**Mutations in a nanobody against the galactitol-specific IIA component of a Lactobacillaceae sugar-uptake system**

A single histidine, the only one in the site, sits in a loop of the target surface, with nonpolar side chains and a mix of charges in the surrounding site. The target is the galactitol-specific IIA component of the phosphotransferase system from Lactobacillaceae, a bacterial machinery that imports sugars while phosphorylating them. The binder is a nanobody, and both chains are numbered sequentially from their first residue. Structures and binding effects alike are computed here: they are reasonable estimates, not measurements.

Target sequence: MFSKSLVNLNVCVNNADELFDFIGKDAHEKGFANENYVRGLKKREAQYPTGLIFSDIKLALPHVDSIYINKPFIYVAKNAFPLKWFQMGDSKEMEVNNFLFLGIKEPQKQVGLLSSIIASFQDKSFVDDFKKIDTSDVMVKLMINKFAQIAV

Starting nanobody sequence: QVQLQESGGGLVQPGGSLRLSCAASGRISSLALGSWFRQAPGKEREFVATAVWSKDSTFYADSVQGRFTVSRDNAKNTVYLQMNSLKPEDTAVYYCAILQFLRSRGLYFYWGQGTQVTVSS

Computed backbone of the complex, before any changes:
Amino acid sequence: MFSKSLVNLNVCVNNADELFDFIGKDAHEKGFANENYVRGLKKREAQYPTGLIFSDIKLALPHVDSIYINKPFIYVAKNAFPLKWFQMGDSKEMEVNNFLFLGIKEPQKQVGLLSSIIASFQDKSFVDDFKKIDTSDVMVKLMINKFAQIAV
Amino acid sequence: QVQLQESGGGLVQPGGSLRLSCAASGRISSLALGSWFRQAPGKEREFVATAVWSKDSTFYADSVQGRFTVSRDNAKNTVYLQMNSLKPEDTAVYYCAILQFLRSRGLYFYWGQGTQVTVSS
């Protein structure tokens, strides 16, 4: 589920399409998603935006239909500056620079873990740690320590 | 399609209490989170409280911690917000939000229409 190869805290792109090209191609090249993944990300986000505003952080959760996913994963990304985005549910405009790309392969088995991950961004202590971490190794340890016991 | 029916808002004096309810109906699948947000005039919508559907885990904004309690009833697909020790600063439109997981389709977030809470003497 988590891997330091699926963390990039130094992304510097200008918009959602560039982000999806960059992160989506990387996840595909690493075998986590198939060759249609980038196209799927762009289509899904345009139709059903994934932006969320929490008390202490803004986050987007790009994801696709499970047919595009080879192995379940979570790809943690931070962009150097906020990108124009849209809120989940009502499509209101927002800005966001924190991303969890969700590799959902077996949806019914993953809902408990995904709920716990999303809810943890309401926890100020977790958010404070997440925000200050700037290395992939430390970020992976945070995520594993918090969520690995939920994975099955 | 999920439909959210909010109720329980109204006018109350400072120090008073209100209980909000939000019932979800329609195409319900694996519910993930039930949340409350609020928006005061001239301000951005802000998080209030979240209940995790599969567990007894709850989360609160600092401004309501200790005064508000979020809960849910899985059998009724309903989220509640008990608001105690209300202050004029709690005056806002309160929105229910439900995050659910649709099989093969991913995560979907639904907003209610909002219910007005007014705290004034």
């Amino acid at each position: 589920m988590f891997s330091k190869s699926l963390v990039n805290l130094n992304v510097c792109v200008n918009n959602a399409d560039e982000l999806f090209d960059f992160i989506g191609k990387d996840a595909h090249e690493k075998g986590f998603a198939n060759e249609n993944y980038v196209r799927g990300l762009k289509k899904r986000e345009a139709q059903y935006p994934t932006g969320l505003i929490f008390s202490d952080i803004k986050l987007a959760l790009p994801h696709v239909d499970s047919i595009y996913i080879n192995k379940p994963f979570i790809y943690v990304a931070k962009n150097a500056f906020p990108l124009k985005w849209f809120q989940m549910g009502d499509s209101k405009e927002m800005e966001v620079n924190n991303f969890l790309f969700l590799g959902i392969k077996e949806p019914q088995k993953q809902v408990g873990l995904l709920s716990s991950i999303i809810a943890s961004f309401q926890d100020k202590s977790f958010v404070d740690d997440f925000k200050k971490i700037d290395t992939s190794d430390v970020m992976v340890k945070l995520m594993i320590n918090k969520f690995a016991q939920i994975a099955v | 399609q999920v439909q959210l029916q909010e109720s329980g808002g109204g006018l109350v004096q400072p120090g008073g209490s209100l209980r909000l309810s939000c019932a979800a109906s329609g195409r319900i699948s694996s519910l993930a989170l039930g949340s409350w947000f609020r928006q005061a005039p001239g301000k951005e919508r802000e998080f209030v409280a979240t209940a995790v559907w599969s567990k007894d885990s709850t989360f609160y904004a600092d401004s309501v911690q200790g005064r508000f309690t979020v809960s849910r009833d899985n059998a009724k697909n309903t989220v509640y917000l008990q608001m105690n020790s209300l202050k004029p600063e709690d005056t806002a439109v309160y929105y229910c939000a439900i995050l659910q997981f649709l099989r093969s389709r991913g995560l979907y977030f639904y907003w209610g229409q909002g219910t007005q809470v007014t705290v004034s003497s």

The histidine is H63. In the starting model, nanobody L107 rests against it and makes backbone hydrogen bonds to target R44 and H63. Nearby in CDR3, F101 lies against target I104, V111 and L114, and F109 against L52 and M88. Nanobody L33 and L99 both meet target I118, while F59 in CDR2 covers A119, Q122 and D123. At the framework edge, R45 forms a salt bridge with target D90 but also sits near the like-charged K92. W111 contacts G89 and D90.

The first design combines the mutations L33N in CDR1 and L99Y in CDR3. It is expected to be a much weaker binder than the parent sequence, which is retained. Both leucines touch target I118 in the parent sequence, but neither replacement can be placed reliably in the new model. The contacts therefore cannot explain the drop or divide it between the two mutations.

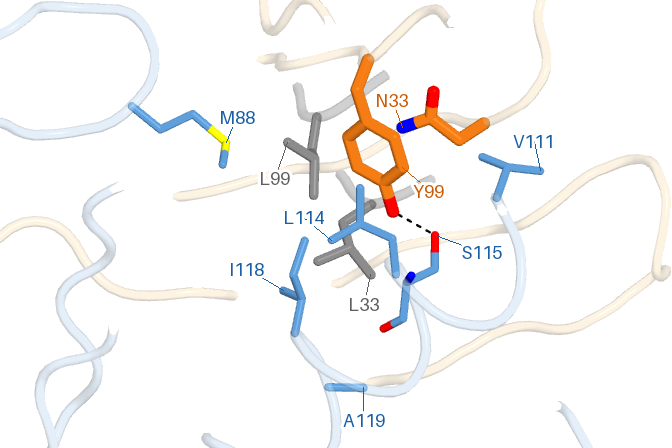
Mutations L99Y and L33N in close-up, with the old side chains gray, the new ones orange and target residues M88, V111, L114, S115, I118 and A119 blue. Each close-up shows one of several predicted models, with close polar atoms joined by dashes; the text follows the consensus of the predictions, so the two can differ.

The next design carries L102P and S104G, both in CDR3. Predicted binding is reduced, and the parent sequence stays. Position 102 has no steady target contact before or after. S104 lightly touches target D65, S66 and P107, and glycine keeps only the touches to D65 and P107. So small a change in contacts does not account for the result.

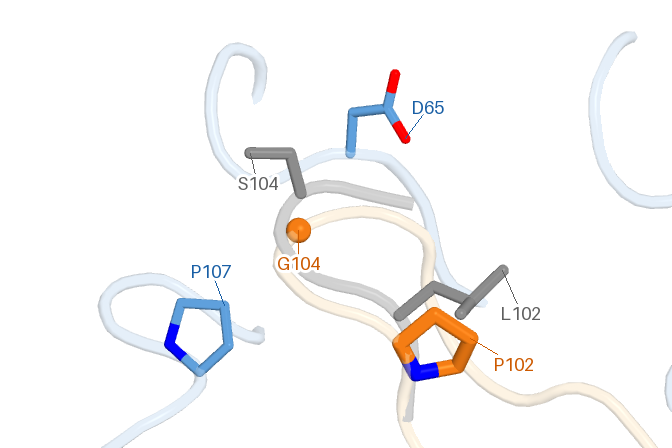
Mutations S104G and L102P in close-up, with target residues D65 and P107.

K55R and F59S in CDR2 are joined by Y108R in CDR3. This design ranks lower than the parent sequence, which is kept. S59 replaces the broad contact of F59 with a hydrogen bond to target Q122. R108 still rests on Y48 but comes near the like-charged R44, while R55 settles against I150. Elsewhere, L33 gains S115 and nanobody E44 gains a salt bridge with target K58, but L99 loses I118 and R105 loses its backbone hydrogen bond to R44. The small serine probably gives up useful nonpolar contact, though three mutations share the outcome.

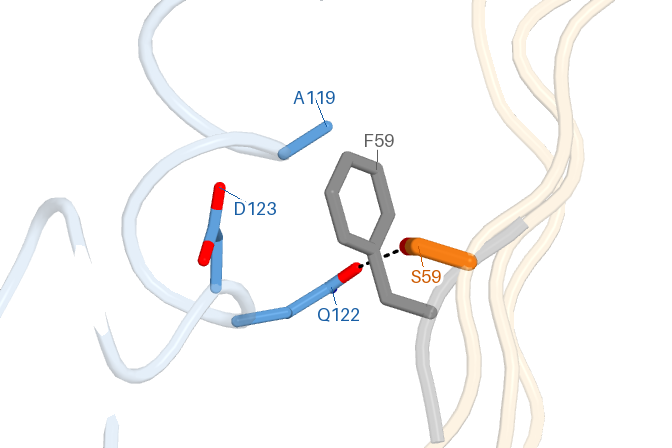
Mutation F59S in close-up, with target residues A119, Q122 and D123.

F109M is tested alone. It is expected to be a stronger binder, and it becomes the new parent sequence. M109 keeps the contact with target M88 but gives up L52. Away from the mutation, L31 reaches V111, E44 pairs with K58 and F47 meets F54. A slimmer nonpolar side chain may suit the M88 surface better than the bulky phenylalanine.

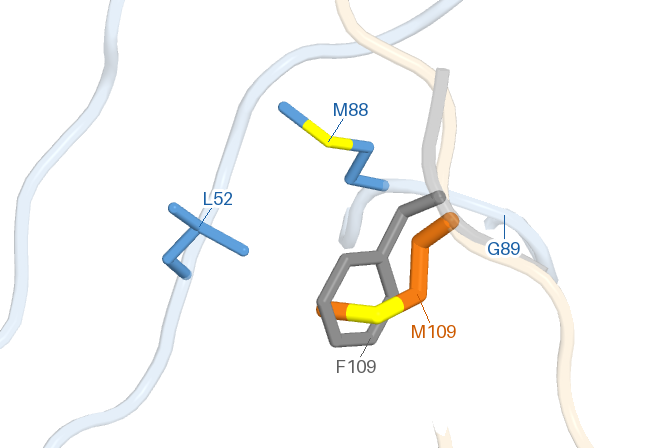
Mutation F109M in close-up, with target residues L52, M88 and G89.

Two CDR2 mutations, K55T and F59Q, follow on that parent sequence. Predicted binding is reduced, so neither is carried forward. Q59 rests on target Q122, and its side chain hydrogen-bonds to the Q122 backbone, but the contacts with A119 and D123 are gone. T55 loses the slight touch of K55 on S116. F47 also leaves Q122, and L107 leaves H63. As a polar residue, glutamine is probably a poorer partner for A119 than phenylalanine, but the pair does not isolate its effect.

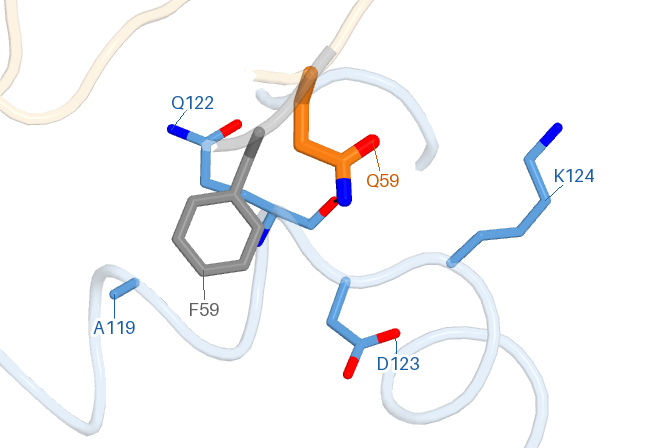
Mutation F59Q in close-up, with target residues A119, Q122, D123 and K124.

S30G in CDR1 and S104D in CDR3 form the next design. Predicted binding is essentially unchanged, and the parent sequence remains in place. Position 30 lacks a steady target contact either way, while D104 comes near target D65, which carries the same charge. M109 regains L52, but L31 loses V111, E44 loses K58 and F47 loses F54. These shifts do not explain why the ranking holds steady.

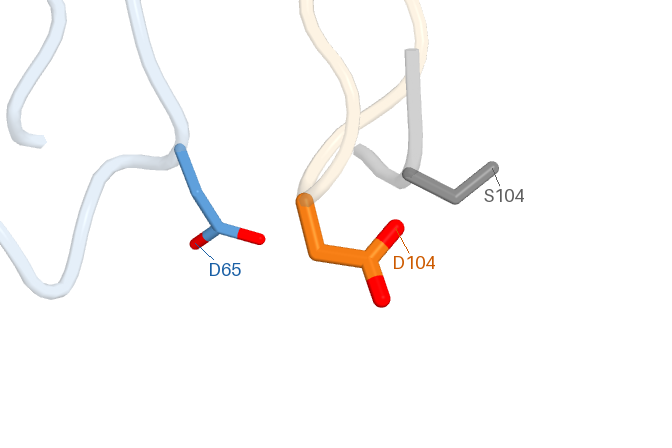
Mutation S104D in close-up, with the old binder laid onto the new pose and target residue D65 shown.

I28T and A32I in CDR1 are combined with Y108H in CDR3. The design ranks higher, and all three mutations enter the parent sequence. I32 now rests on target S115, where the smaller alanine made no steady contact. H108 keeps the contact with Y48, T28 remains without a target partner, and L31 loses V111. The larger nonpolar side chain at 32 may help, although its share cannot be separated from the others.

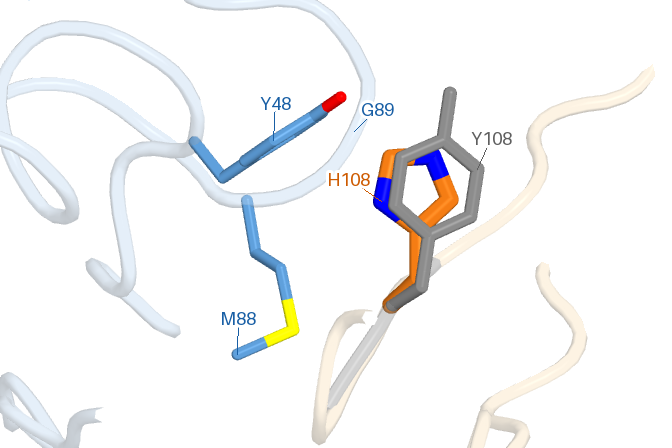
Mutation Y108H in close-up, with target residues Y48, M88 and G89.

The CDR3 mutations R103E and R105N come next. Together they give improved predicted binding and are carried forward. R103 had no steady target contact, whereas E103 lies against target P107 and Q108 and hydrogen-bonds to Q108. N105 preserves the backbone hydrogen bond to R44, and F37 gains I53. The polar match between E103 and Q108 is a plausible source of the gain, though the pair was not split.

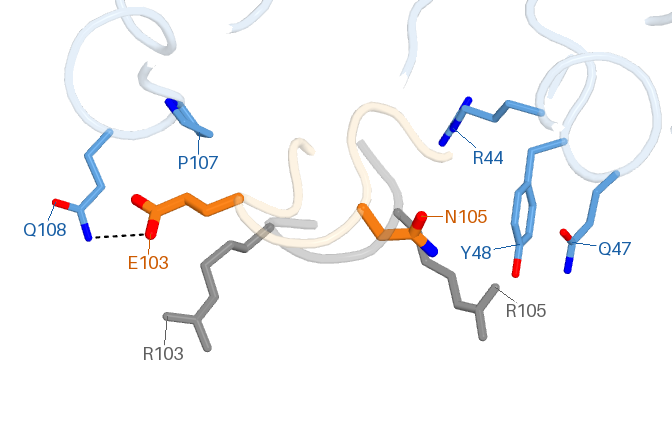
Mutations R103E and R105N in close-up, with target residues R44, Q47, Y48, P107 and Q108.

E103W is then paired with M109D, again in CDR3. This is expected to be a far weaker binder, and the parent sequence stands. W103 still covers target P107 and Q108 but lacks the hydrogen bond to Q108. D109 stays on M88, and its side chain hydrogen-bonds to the G89 backbone. I32 gains V111, and L33 gains S115 and I118, yet F37 loses I53 and R45 loses both its hydrogen bond to Q87 and its salt bridge with D90. Losing that opposite-charge pairing probably contributes.

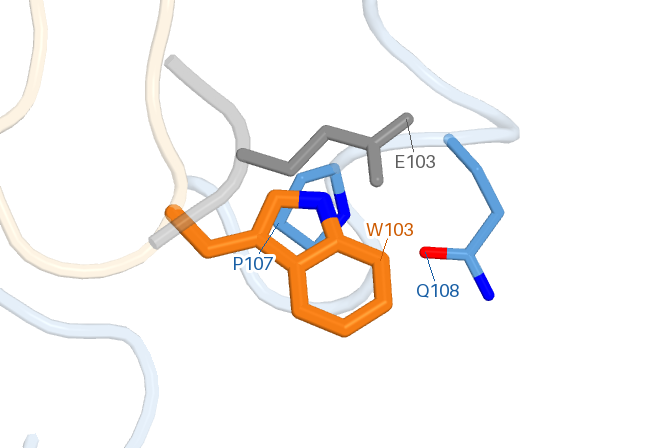
Mutation E103W in close-up, with target residues P107 and Q108.

L33S in CDR1 is combined with S104D in CDR3. Predicted binding is improved, and both mutations join the parent sequence. L33 had rested on target A119, while S33 only grazes I118. D104 touches D65 as lightly as serine did. Nearby, V52 gains S115 and A119, and S54 gains a hydrogen bond to S115, while E103 loses its hydrogen bond to Q108 and L107 loses I118. The smaller serine may let CDR2 meet the target more fully.

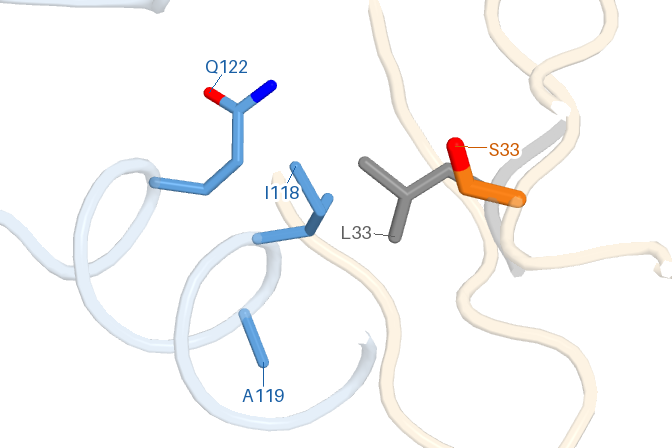
Mutation L33S in close-up, with target residues I118, A119 and Q122.

E103I and L107Y both alter CDR3. The design ranks much lower, leaving the parent sequence as it was. I103 still lies on target P107 and Q108. Y107 keeps the backbone hydrogen bonds to R44 and H63 and the contacts with H63, M88 and L114, adds L61, L102 and I118, and bonds through its side chain to the L114 backbone. However, V52 loses S115 and A119, and S54 loses S115. The larger tyrosine may gain its contacts at the expense of CDR2.

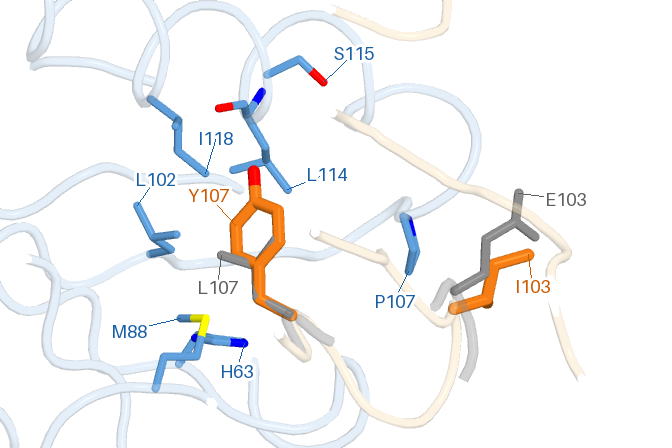
Mutations L107Y and E103I in close-up, with target residues H63, M88, L102, P107, L114, S115 and I118.

Another pair at the same positions is E103D with L107P. It is expected to be a weaker binder, and the parent sequence is retained. D103 makes only slight contact with target P107 and Q108. The proline at nanobody position 107 touches L61, H63, M88, L102 and I118, but loses L114 and the backbone hydrogen bonds to R44 and H63. Q39 gains a hydrogen bond to K92, and N105 a backbone one to H63, while V52, S54 and K55 all lose S115. Aspartate is shorter than glutamate, which probably explains its weaker reach.

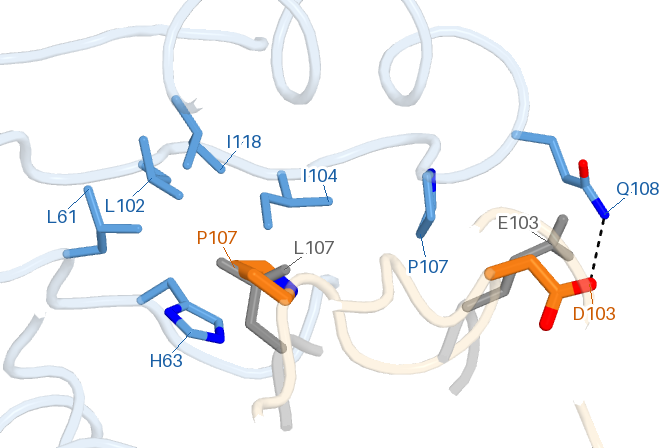
Mutations L107P and E103D in close-up, with target residues L61, H63, L102, I104, P107, Q108 and I118.

L107R is tested by itself. Predicted binding is greatly reduced, and the mutation is dropped. R107 turns to target Y48, and its side chain hydrogen-bonds to the G89 backbone. Gone are the contacts with H63, M88 and L114 and the backbone hydrogen bonds to R44 and H63. V52 also loses A119, E103 loses Q108, and N105 loses its backbone bond to R44. A charged side chain is probably a poor substitute for leucine beside M88 and L114.

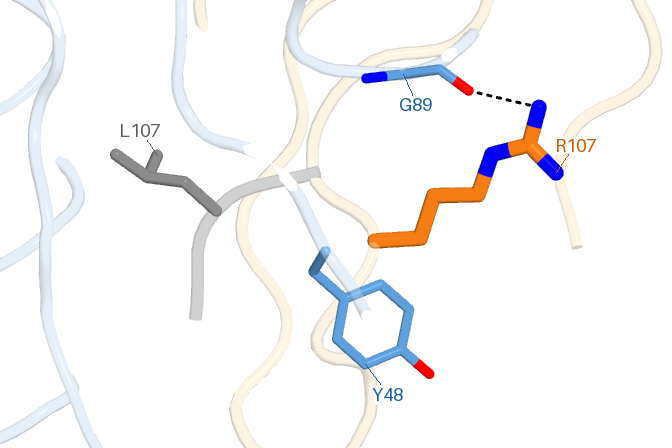
Mutation L107R in close-up, with the old binder laid onto the new pose and target residues Y48 and G89 shown.

V52S in CDR2 is joined by L99I and F101R in CDR3. This design ranks far lower, and the parent sequence holds. In the parent sequence, V52 lies on target S115 and A119, L99 on I118, and F101 on I104, P107 and L114. None of the three new side chains has a dependable position in the model. Arginine's charge probably suits the nonpolar surroundings of F101 badly, but the mutations cannot be judged separately.

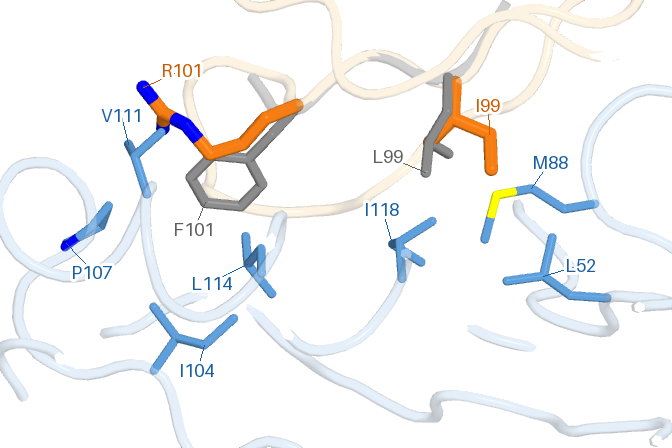
Mutations F101R and L99I in close-up, with target residues L52, M88, I104, P107, V111, L114 and I118.

F59L in CDR2 and G106R in CDR3 make up the following design. It is expected to be a much weaker binder, so neither mutation is kept. L59 maintains contact with target A119 and Q122. R106 rests on Y48 and on R44, whose charge it shares, where glycine only brushed R44 and H63. N105 gains P107, but K55 loses S115 and E103 loses P107 and Q108. Repulsion between R106 and R44 is a likely contributor.

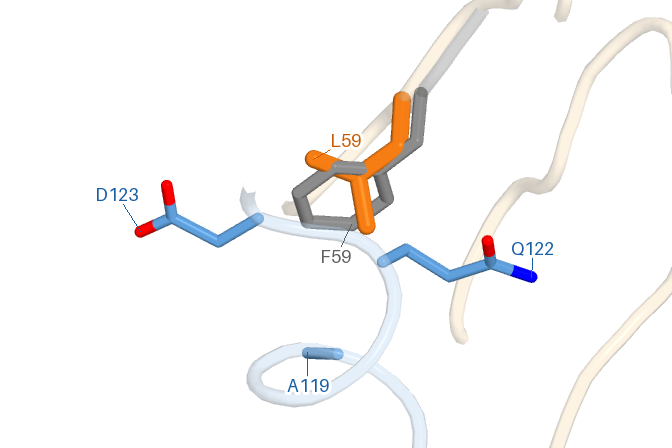
Mutation F59L in close-up, with target residues A119, Q122 and D123.

I32Y in CDR1 is combined with L107Q and M109F in CDR3. Predicted binding falls sharply, and the parent sequence is unchanged. There, I32 contacts target V111, L114 and S115, L107 contacts H63, M88 and L114, and M109 contacts M88. The model places none of the replacements reliably, so the contacts neither explain the drop nor assign it to one mutation.

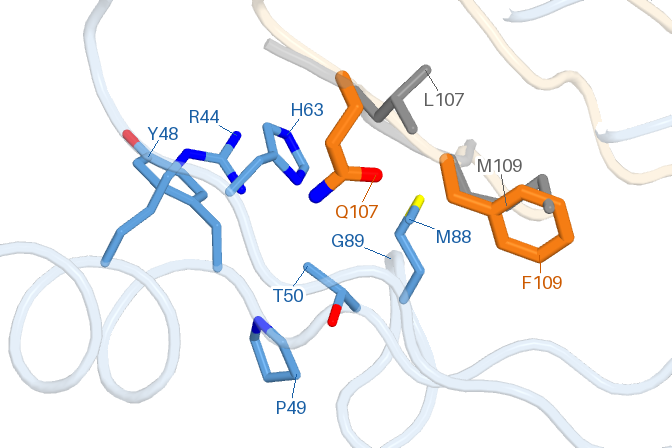
Mutations L107Q and M109F in close-up, with the variant laid onto the earlier design's pose and target residues R44, Y48, P49, T50, H63, M88 and G89 shown.

V52L in CDR2 is paired with M109W in CDR3. The design ranks far lower than the parent sequence, which is kept. The leucine at nanobody position 52 holds the contacts with target S115 and A119, and W109 touches both L52 and M88. K55 gains a hydrogen bond to S116, but R45 loses its hydrogen bond to Q87 and its contact with K92, and F47 loses S55. The bulk of tryptophan may disturb this edge, though the pair leaves that unproven.

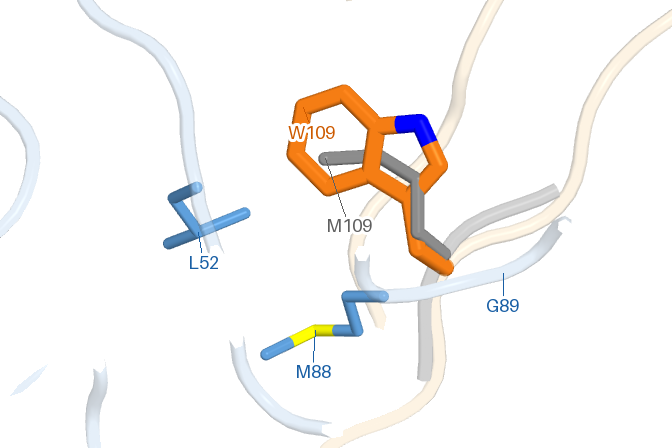
Mutation M109W in close-up, with target residues L52, M88 and G89.

I32T in CDR1 accompanies F59M in CDR2. Predicted binding is again much reduced, and the parent sequence is retained. T32 only skims target V111 and S115 and loses L114. M59 keeps A119 and meets D123, but loses Q122. M109 gains L52, while R45 loses K92, V52 loses A119 and S54 loses its hydrogen bond to S115. Threonine is smaller and more polar than isoleucine, which probably weakens the contact at 32.

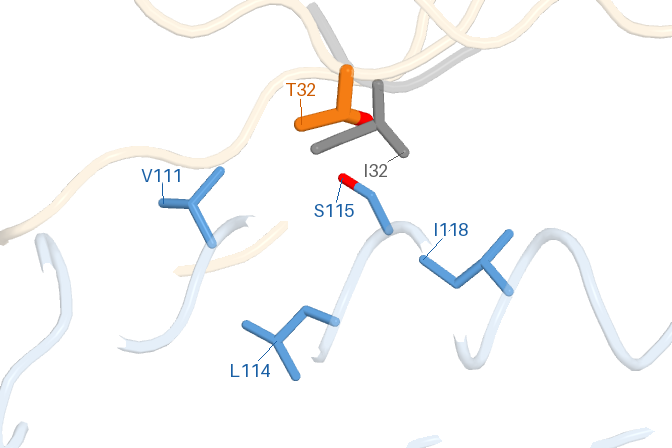
Mutation I32T in close-up, with target residues V111, L114, S115 and I118.

The best design overall is the parent sequence formed when L33S and S104D were added. It also carries I28T, A32I, R103E, R105N, Y108H and F109M, and it is expected to be a far stronger binder than the starting nanobody.

Best nanobody sequence: QVQLQESGGGLVQPGGSLRLSCAASGRTSSLISGSWFRQAPGKEREFVATAVWSKDSTFYADSVQGRFTVSRDNAKNTVYLQMNSLKPEDTAVYYCAILQFLEDNGLHMYWGQGTQVTVSS

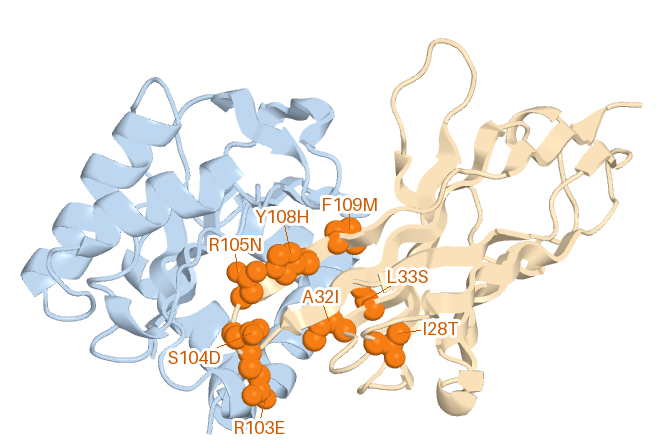
The whole final complex, with the target pale blue, the binder pale orange and the side chains that differ from the start shown as orange spheres.

For this target, the predictions favor a mostly nonpolar core edged by polar and charged contacts. L107 is the clearest requirement: it serves H63, M88 and L114, and arginine alone there is strongly disfavored. Tyrosine, proline and glutamine also appear only in lower-ranked designs, but always with other mutations. At 109, methionine is favored over phenylalanine by a direct single-mutation comparison. Designs with aspartate, phenylalanine or tryptophan there later rank far lower, again in combinations.

The predictions also favor keeping F59 over A119 and Q122, since designs with serine, glutamine, leucine or methionine there all rank lower. Isoleucine at 32 is favored beside V111, L114 and S115, as are V52 on S115 and A119, L99 on I118, and F101 near I104, P107 and L114. The evidence for each of these comes from combined mutations. Position 33 appears to tolerate a small serine, which enters with S104D. Since S104D is neutral in an earlier pairing, serine may supply some of the benefit, but that remains uncertain.

Around the edge, the predictions favor glutamate at 103 facing P107 and Q108, and histidine at 108 against Y48. R45 pairs with D90, and W111 meets G89 and D90, but neither was mutated, so their importance is inferred from contacts alone. The main things to avoid are charge within the nonpolar core and added positive charge near R44. New contacts are also no guarantee of a higher ranking, as the L107Y design shows when it gains several but loses those of CDR2.